The target is a MIP18 family-like domain-containing protein from the Terrabacteria group, with this sequence: MLSVTRFLAPGTETAQLREELRSVIDPELGIDIVSLGLVYGVELNGRVAAVVMTTTTPACPLGEYLTDEVRRVLVESGAVDRVEVVITHAPAWSADMMSAETKQAFGW

Its site is mostly loops. One runs from Ile25 to Asp32 and includes acidic Glu28, and another holds Thr56, Thr57, Pro61 and Leu62. Ser35, Tyr65 and a largely nonpolar stretch containing Trp93, Ala95 and Met98 also contribute.

The binder is an antibody Fv that starts from these chains: VH: EVQLVQSGAEVKKPGSSVKVSCKASGGIFNNYAISWVRQAPGQGLEWMGGIILILGIANYAQKFQGRVTITADESTSTAYMELSSLRSEDTAVYYCARRNILGNDRSDSWGQGTLVTVSS VL: NFMLTQPHSVSESPGKTVTISCTRSSGSIRYSLVYWYQQRPGSAPTTVIYRNSERPSGVPDRFSGSIDSSSNSASLTISGLKTEDEADYYCQSLDLSTRTWVFGGGTKLTVL

Backbone model:
Amino acid sequence: MLSVTRFLAPGTETAQLREELRSVIDPELGIDIVSLGLVYGVELNGRVAAVVMTTTTPACPLGEYLTDEVRRVLVESGAVDRVEVVITHAPAWSADMMSAETKQAFGW
Amino acid sequence: EVQLVQSGAEVKKPGSSVKVSCKASGGIFNNYAISWVRQAPGQGLEWMGGIILILGIANYAQKFQGRVTITADESTSTAYMELSSLRSEDTAVYYCARRNILGNDRSDSWGQGTLVTVSS
Amino acid sequence: NFMLTQPHSVSESPGKTVTISCTRSSGSIRYSLVYWYQQRPGSAPTTVIYRNSERPSGVPDRFSGSIDSSSNSASLTISGLKTEDEADYYCQSLDLSTRTWVFGGGTKLTVL
Repeated sequence: MLSVTRFLAPGTETAQLREELRSVIDPELGIDIVSLGLVYGVELNGRVAAVVMTTTTPACPLGEYLTDEVRRVLVESGAVDRVEVVITHAPAWSADMMSAETKQAFGW
Repeated sequence: EVQLVQSGAEVKKPGSSVKVSCKASGGIFNNYAISWVRQAPGQGLEWMGGIILILGIANYAQKFQGRVTITADESTSTAYMELSSLRSEDTAVYYCARRNILGNDRSDSWGQGTLVTVSS
Repeated sequence: NFMLTQPHSVSESPGKTVTISCTRSSGSIRYSLVYWYQQRPGSAPTTVIYRNSERPSGVPDRFSGSIDSSSNSASLTISGLKTEDEADYYCQSLDLSTRTWVFGGGTKLTVL
């Protein structure tokens, strides 16, 4: 099983795409998905972005809304033509994903 | 279980400020969001603002932007709301509410309320 | 920005069922998570429904919540009405454009 850290390779263009995702607001908590630590990884391959992300709970009824917003925001940025979003709960989200220590460790 | 205990009632003059405290017991302080909600006499509930404790990010309703400041002190497990430039229409009961941001249970716990009376 | 509109008052007899509506003025309620609060006279509010339809521990299962996308509204339904259910009820949802919370105007439930 591939760990989520294999999708977290830092880069200038992927960092810019991650910053674009700060405009996507979690409709349960009212905080952007980057600050919440919901965006596990962003990779760019040509004009296609791949986003690995989670929700605050596995039973979140708004996962489709969030994936649609991620796609919209990144395509509207002009950097990509298509976005592939994968929802995962491995690892499961926790409040630790918001900590400065975790964000520094993963480049978030 | 979880309790939110607010500071006592206050009587204030127009133009002054009030700072209401909300001491939380139970749970890990940073696992919560704190909201401040007021209710004028005979009126409905009005959201003023809130803070996500672990992030330190506060958001305010536009109506109160510039007059309200929400802060927290983890060492005392206490959140604060300060409202400045008080007017008579700020007379209300002020509530704090705490929502666990972990797990599935997103229900709130509410403080007992703090009456703030603004009169000349 | 949107408003949440509730009827000012509703009434029904003990043992019957009442439904309190909460209509969103703009944007789809389908992507909202709606909370419901009960406030008895002289008391702080308490949560009776979170996330559209979930009940906190201790809330009787005769309280239920639902979303209706076609009318762009949420509903709180209380079956088997008891005199102790007489209270003010508020809905609440997040305004994503401002990252702020919006309360409905409140509904006074009278149990006759």

Binder residues are marked HC (heavy chain) or LC (light chain), and unmarked residues are the target's. Numbering is sequential along each chain. All structures and binding outcomes here are computed, not measured. Each round mutates the current lead, the best design so far.

Round 1 tries HC N31I+N104Q. HC Asn31, in CDR-H1, grazes Ala95, and HC Asn104, in CDR-H3, grazes Thr57. The change seems to hurt predicted binding and is dropped. The isoleucine reaches Phe106 and the glutamine rests on Thr57, but HC Leu102 leaves Ala95 and LC Leu94 leaves Gly30. The local gains may come at the expense of the wider fit.

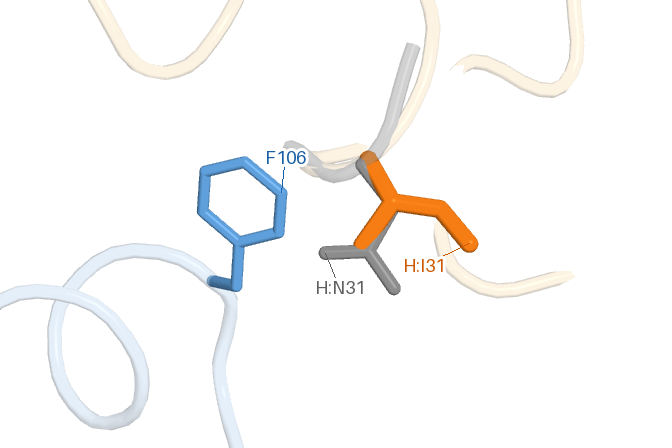
HC N31I beside target Phe106, with the old binder laid onto the new pose, the old side chain gray, the new one orange and the target blue. Here and below, any dashes link polar atoms that lie close in one sampled model; the text goes by what most predictions agree on, which may be fewer bonds.

Round 2 makes LC L33R in CDR-L1, where the leucine lies against Glu28 and Leu62. The variant's predicted affinity comes out far behind the current lead. No reliable pose emerges, so its contacts cannot be read. Although arginine might seem a natural partner for Glu28, its long, charged side chain probably suits the nonpolar surface of Leu62 poorly.

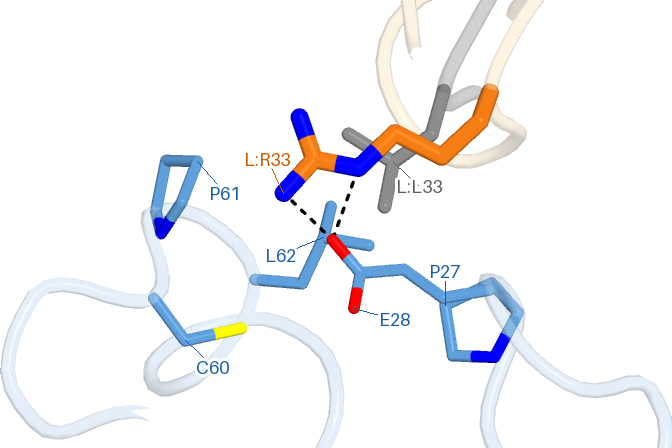
LC L33R with target Pro27, Glu28, Pro61 and Leu62.

Round 3 combines HC I101F + LC L94Y. HC Ile101, in CDR-H3, contacts Leu29 and Met98, while LC Leu94, in CDR-L3, meets Pro27 and Gly30. Modelled affinity sinks far below the current lead, and the binder cannot be placed with confidence. One or both aromatic rings may be too bulky for the space.

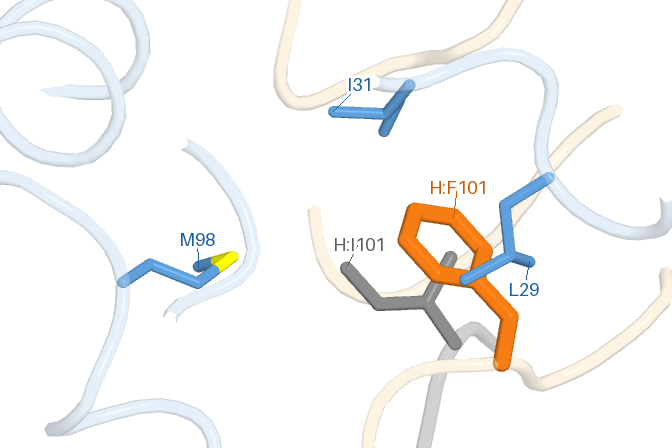
HC I101F with target Leu29, Ile31 and Met98.

Round 4 tests HC D108L, at a CDR-H3 position with no lasting target contact. The change seems to help predicted binding, and this variant becomes the current lead. The leucine also stays off the target, though HC Ile54 now meets Ala95. Direct contacts do not explain the gain; removing a charge may alter how CDR-H3 sits.

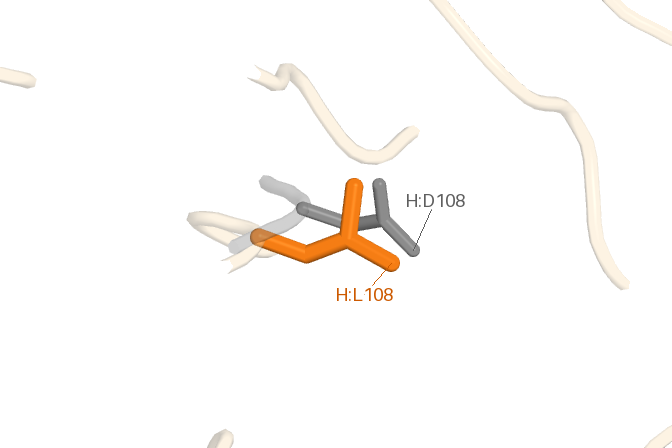
HC D108L, with no target residue near enough to draw.

Round 5 shortens two leucines with HC L102V + LC L96T. HC Leu102 touches Trp93, Ser94 and Ala95, and LC Leu96 touches Ile25, Pro27 and Tyr65. Set against the current lead, computed affinity comes out ahead, so both mutations carry forward. The valine retains Ala95, the threonine retains Ile25 and Pro27, and LC Arg51 gains a hydrogen bond to Thr57. Smaller side chains may let the loops settle better, but neither mutation can be credited alone.

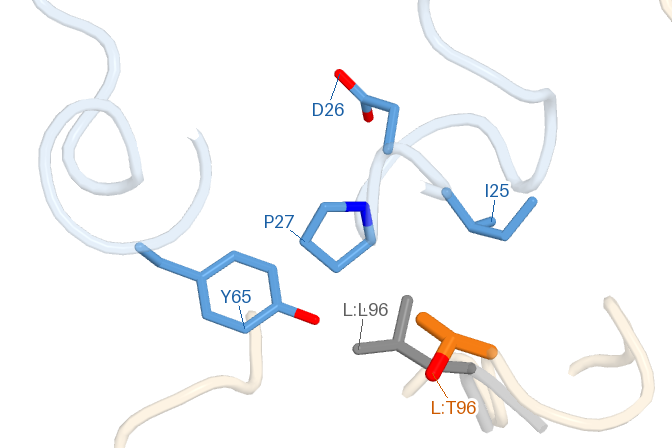
LC L96T with target Ile25, Asp26, Pro27 and Tyr65.

Round 6 introduces HC I54V+R106P. HC Ile54, in CDR-H2, rests on Met98, while HC Arg106, in CDR-H3, forms a salt bridge with Glu28 and a hydrogen bond to Thr56. Predicted affinity falls far below the current lead. The valine still reaches Met98, but the proline only skims Glu28, and LC Arg51 loses its bond to Thr57. The likelier cause is proline, which removes the arginine's polar interactions and constrains the backbone, although the pairing leaves this unproven.

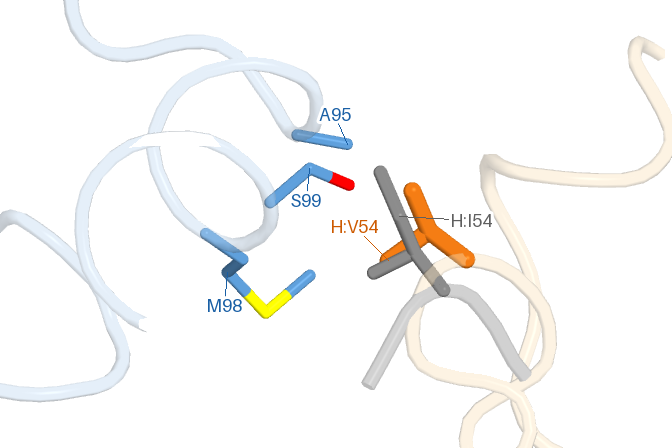
HC I54V with target Ala95, Met98 and Ser99.

Round 7 tries HC I101V+R106K, changing the isoleucine on Leu29 and Met98 and the arginine that holds Glu28 and Thr56. The change seems to do nothing to predicted binding, so the lead stands. The valine keeps only Leu29, and the lysine lies against Glu28 without the salt bridge or the Thr56 bond. A new hydrogen bond from HC Asn104 to Thr57 may compensate. This particular salt bridge therefore appears dispensable here.

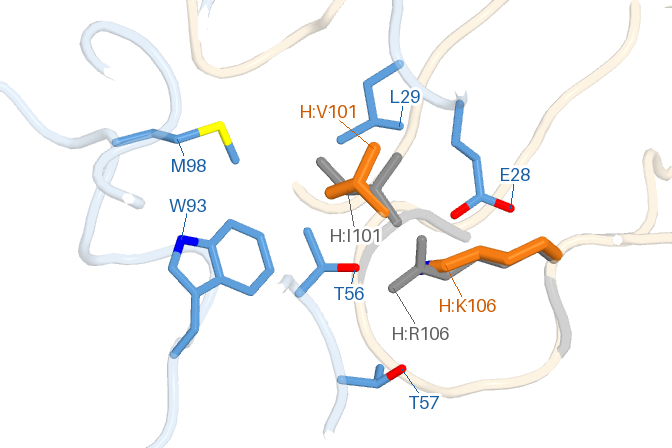
HC I101V+R106K with target Glu28, Leu29, Thr56, Thr57 and Met98.

Round 8 makes LC L33Y, again replacing the leucine beside Glu28 and Leu62. Modelled affinity comes out even with the current lead, and the mutation is not kept. The ring adds contact with Pro61, while LC Arg51 loses its packing against Glu28. An aromatic side chain apparently fits, with gain and loss perhaps cancelling.

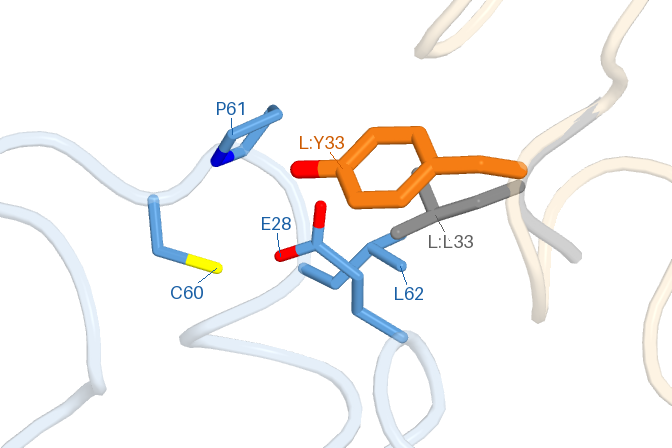
LC L33Y with target Glu28, Cys60, Pro61 and Leu62.

Round 9 exchanges isomers through HC I54L + LC L94I. HC Ile54 touches Met98, and LC Leu94 touches Pro27 and Gly30. Affinity is expected to stay level with the current lead, which is retained. HC Leu54 adds Ala95, whereas LC Ile94 gives up Pro27. Preserving size and nonpolar character probably makes these small trades tolerable.

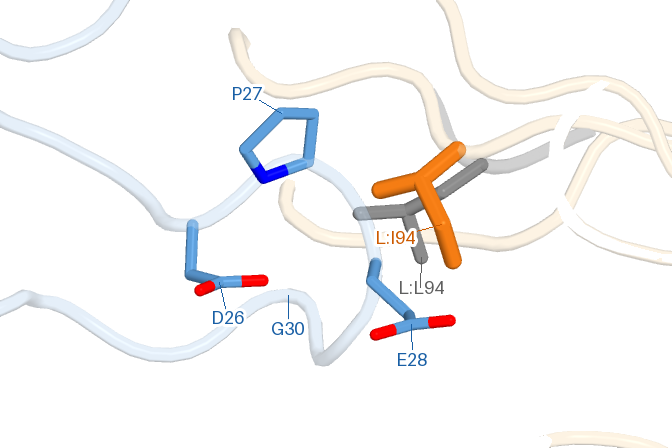
LC L94I with target Asp26, Pro27, Glu28 and Gly30.

Round 10 pairs HC I57T + LC T96P. HC Ile57, in CDR-H2, leans on Ile31, and LC Thr96 on Ile25 and Pro27. The change appears to make no difference to computed binding and is set aside. HC Thr57 has no stable contact, while the proline keeps both partners and LC Arg99 picks up Gly30. The LC Thr96 hydroxyl thus looks unnecessary.

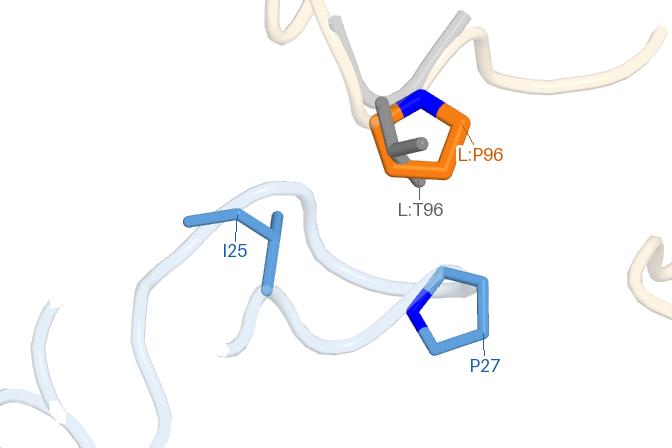
LC T96P with target Ile25 and Pro27.

Round 11 tests HC L55F+N104S. HC Leu55 sits against Met98, and HC Asn104 brushes Thr57. Predicted affinity comes out behind the current lead. The phenylalanine spreads across Ile31, Ser35 and Met98, the serine still only brushes Thr57, and HC Ile57 loses Ile31. The ring may crowd its neighbor, though the serine could share the blame.

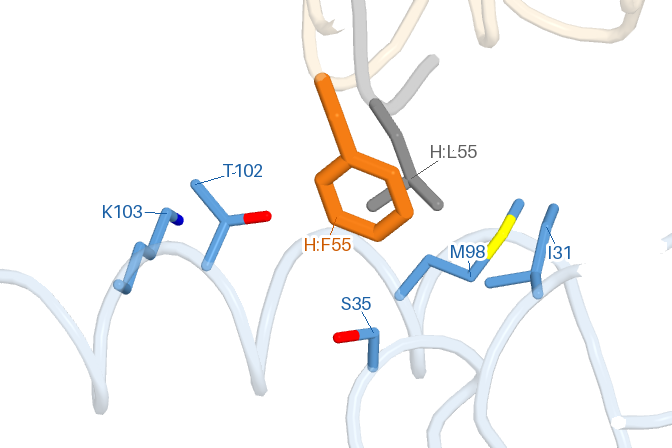
HC L55F with target Ile31, Ser35 and Met98.

Round 12 brings in HC I52L + LC W101Y. HC Ile52, in CDR-H2, contacts Ile31, and LC Trp101, in CDR-L3, contacts Glu28. Modelled affinity stays about level, leaving the current lead in place. The tyrosine hydrogen-bonds to the Glu28 backbone and LC Tyr35 gains contact with Glu28, but the leucine makes only glancing contact with Ile31, Leu36 and Met98. Looser HC packing may offset an LC gain.

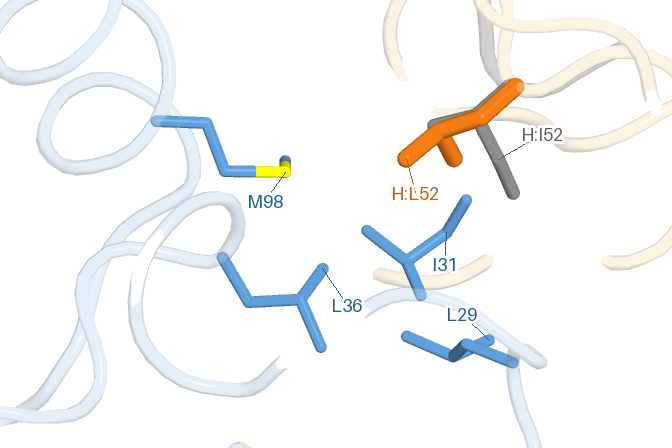
HC I52L with target Leu29, Ile31, Leu36 and Met98.

Round 13 combines LC L33F+W101Y. Both existing side chains touch Glu28, and the leucine also touches Leu62. The change seems to help predicted binding, and the pair enters the current lead. The phenylalanine covers Glu28, Pro61 and Leu62, the tyrosine again bonds to the Glu28 backbone, and LC Tyr35 again meets Glu28. A closer fit around that glutamate is a plausible reason, though neither mutation is tested alone.

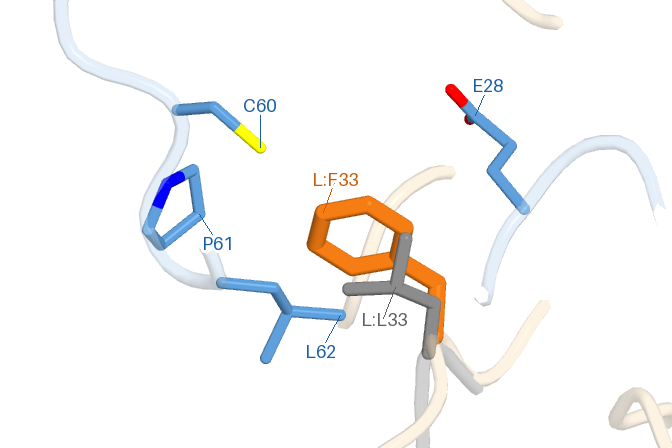
LC L33F with target Glu28, Cys60, Pro61 and Leu62.

Round 14 makes HC L53P+G103S. HC Leu53, in CDR-H2, has no consistent target contact, and HC Gly103, in CDR-H3, only just reaches Thr57. Computed affinity comes out ahead of the current lead, and both mutations are kept. Their own contacts are unchanged, but HC Ile52 gains Met98 and HC Ile101 gains Trp93. Both substitutions restrict backbone freedom, which may position those neighbors better.

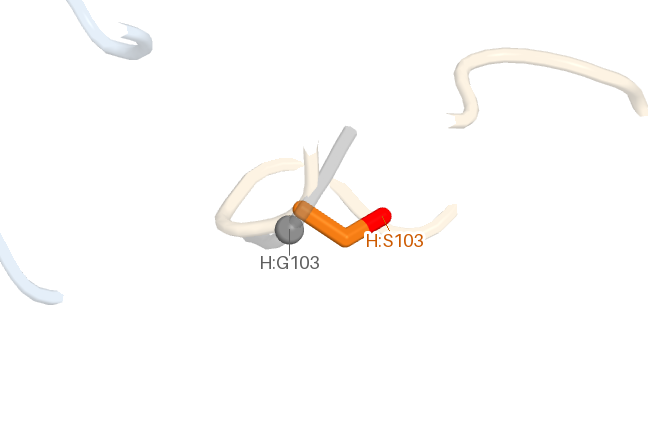
HC G103S, with no target residue close enough to show.

Round 15 tries LC Y35R+R99L. LC Tyr35 lies against Glu28 and hydrogen-bonds to it, while LC Arg99 rests on Ile25. Predicted affinity sinks far below the current lead, so the pair is discarded. The leucine keeps Ile25, but the new arginine hardly reaches Glu28, and CDR-H2 loses contacts with Gly30, Ile31 and Met98. Disturbing the fit around Glu28 may shift the whole binder, although either mutation could contribute.

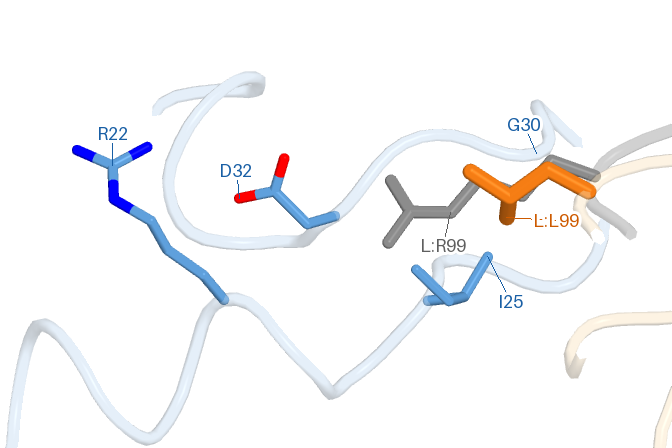
LC R99L with target Arg22, Ile25, Gly30 and Asp32.

The best design overall is the round 14 variant, carrying HC L53P+L102V+G103S+D108L and LC L33F+L96T+W101Y. It has a confidently modelled interface and is predicted to bind far better than the start. Its sequences are: VH: EVQLVQSGAEVKKPGSSVKVSCKASGGIFNNYAISWVRQAPGQGLEWMGGIIPILGIANYAQKFQGRVTITADESTSTAYMELSSLRSEDTAVYYCARRNIVSNDRSLSWGQGTLVTVSS VL: NFMLTQPHSVSESPGKTVTISCTRSSGSIRYSFVYWYQQRPGSAPTTVIYRNSERPSGVPDRFSGSIDSSSNSASLTISGLKTEDEADYYCQSLDTSTRTYVFGGGTKLTVL

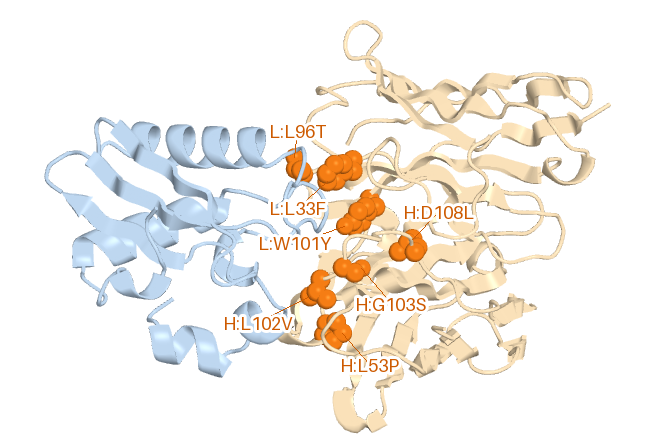
The final complex, with the target pale blue, the binder pale orange and side chains that differ from the start as orange spheres.

Against this target, the predictions favor surrounding Glu28 with both charged and aromatic side chains. HC Arg106 and LC Arg51 supply salt bridges and bond to Thr56 and Thr57, respectively. LC Tyr35 and LC Tyr101 hydrogen-bond to Glu28, and LC Phe33 extends from it to Pro61 and Leu62.

Across Leu29, Ile31, Trp93, Ala95 and Met98, they favor moderately sized aliphatic residues: HC Ile52, HC Ile54, HC Leu55, HC Ile57, HC Ile101 and HC Val102. Near Pro27, an aliphatic side chain suits LC position 94 and a compact one suits LC position 96. Loop positions with little target contact are also worth varying.

The predictions argue against arginine at LC position 33. Less certainly, because these mutations come in pairs, they also disfavor arginine at LC position 35, proline at HC position 106, and aromatic rings at HC positions 55 and 101 or LC position 94. An added charge or contact is best judged by what happens to the rest of the interface.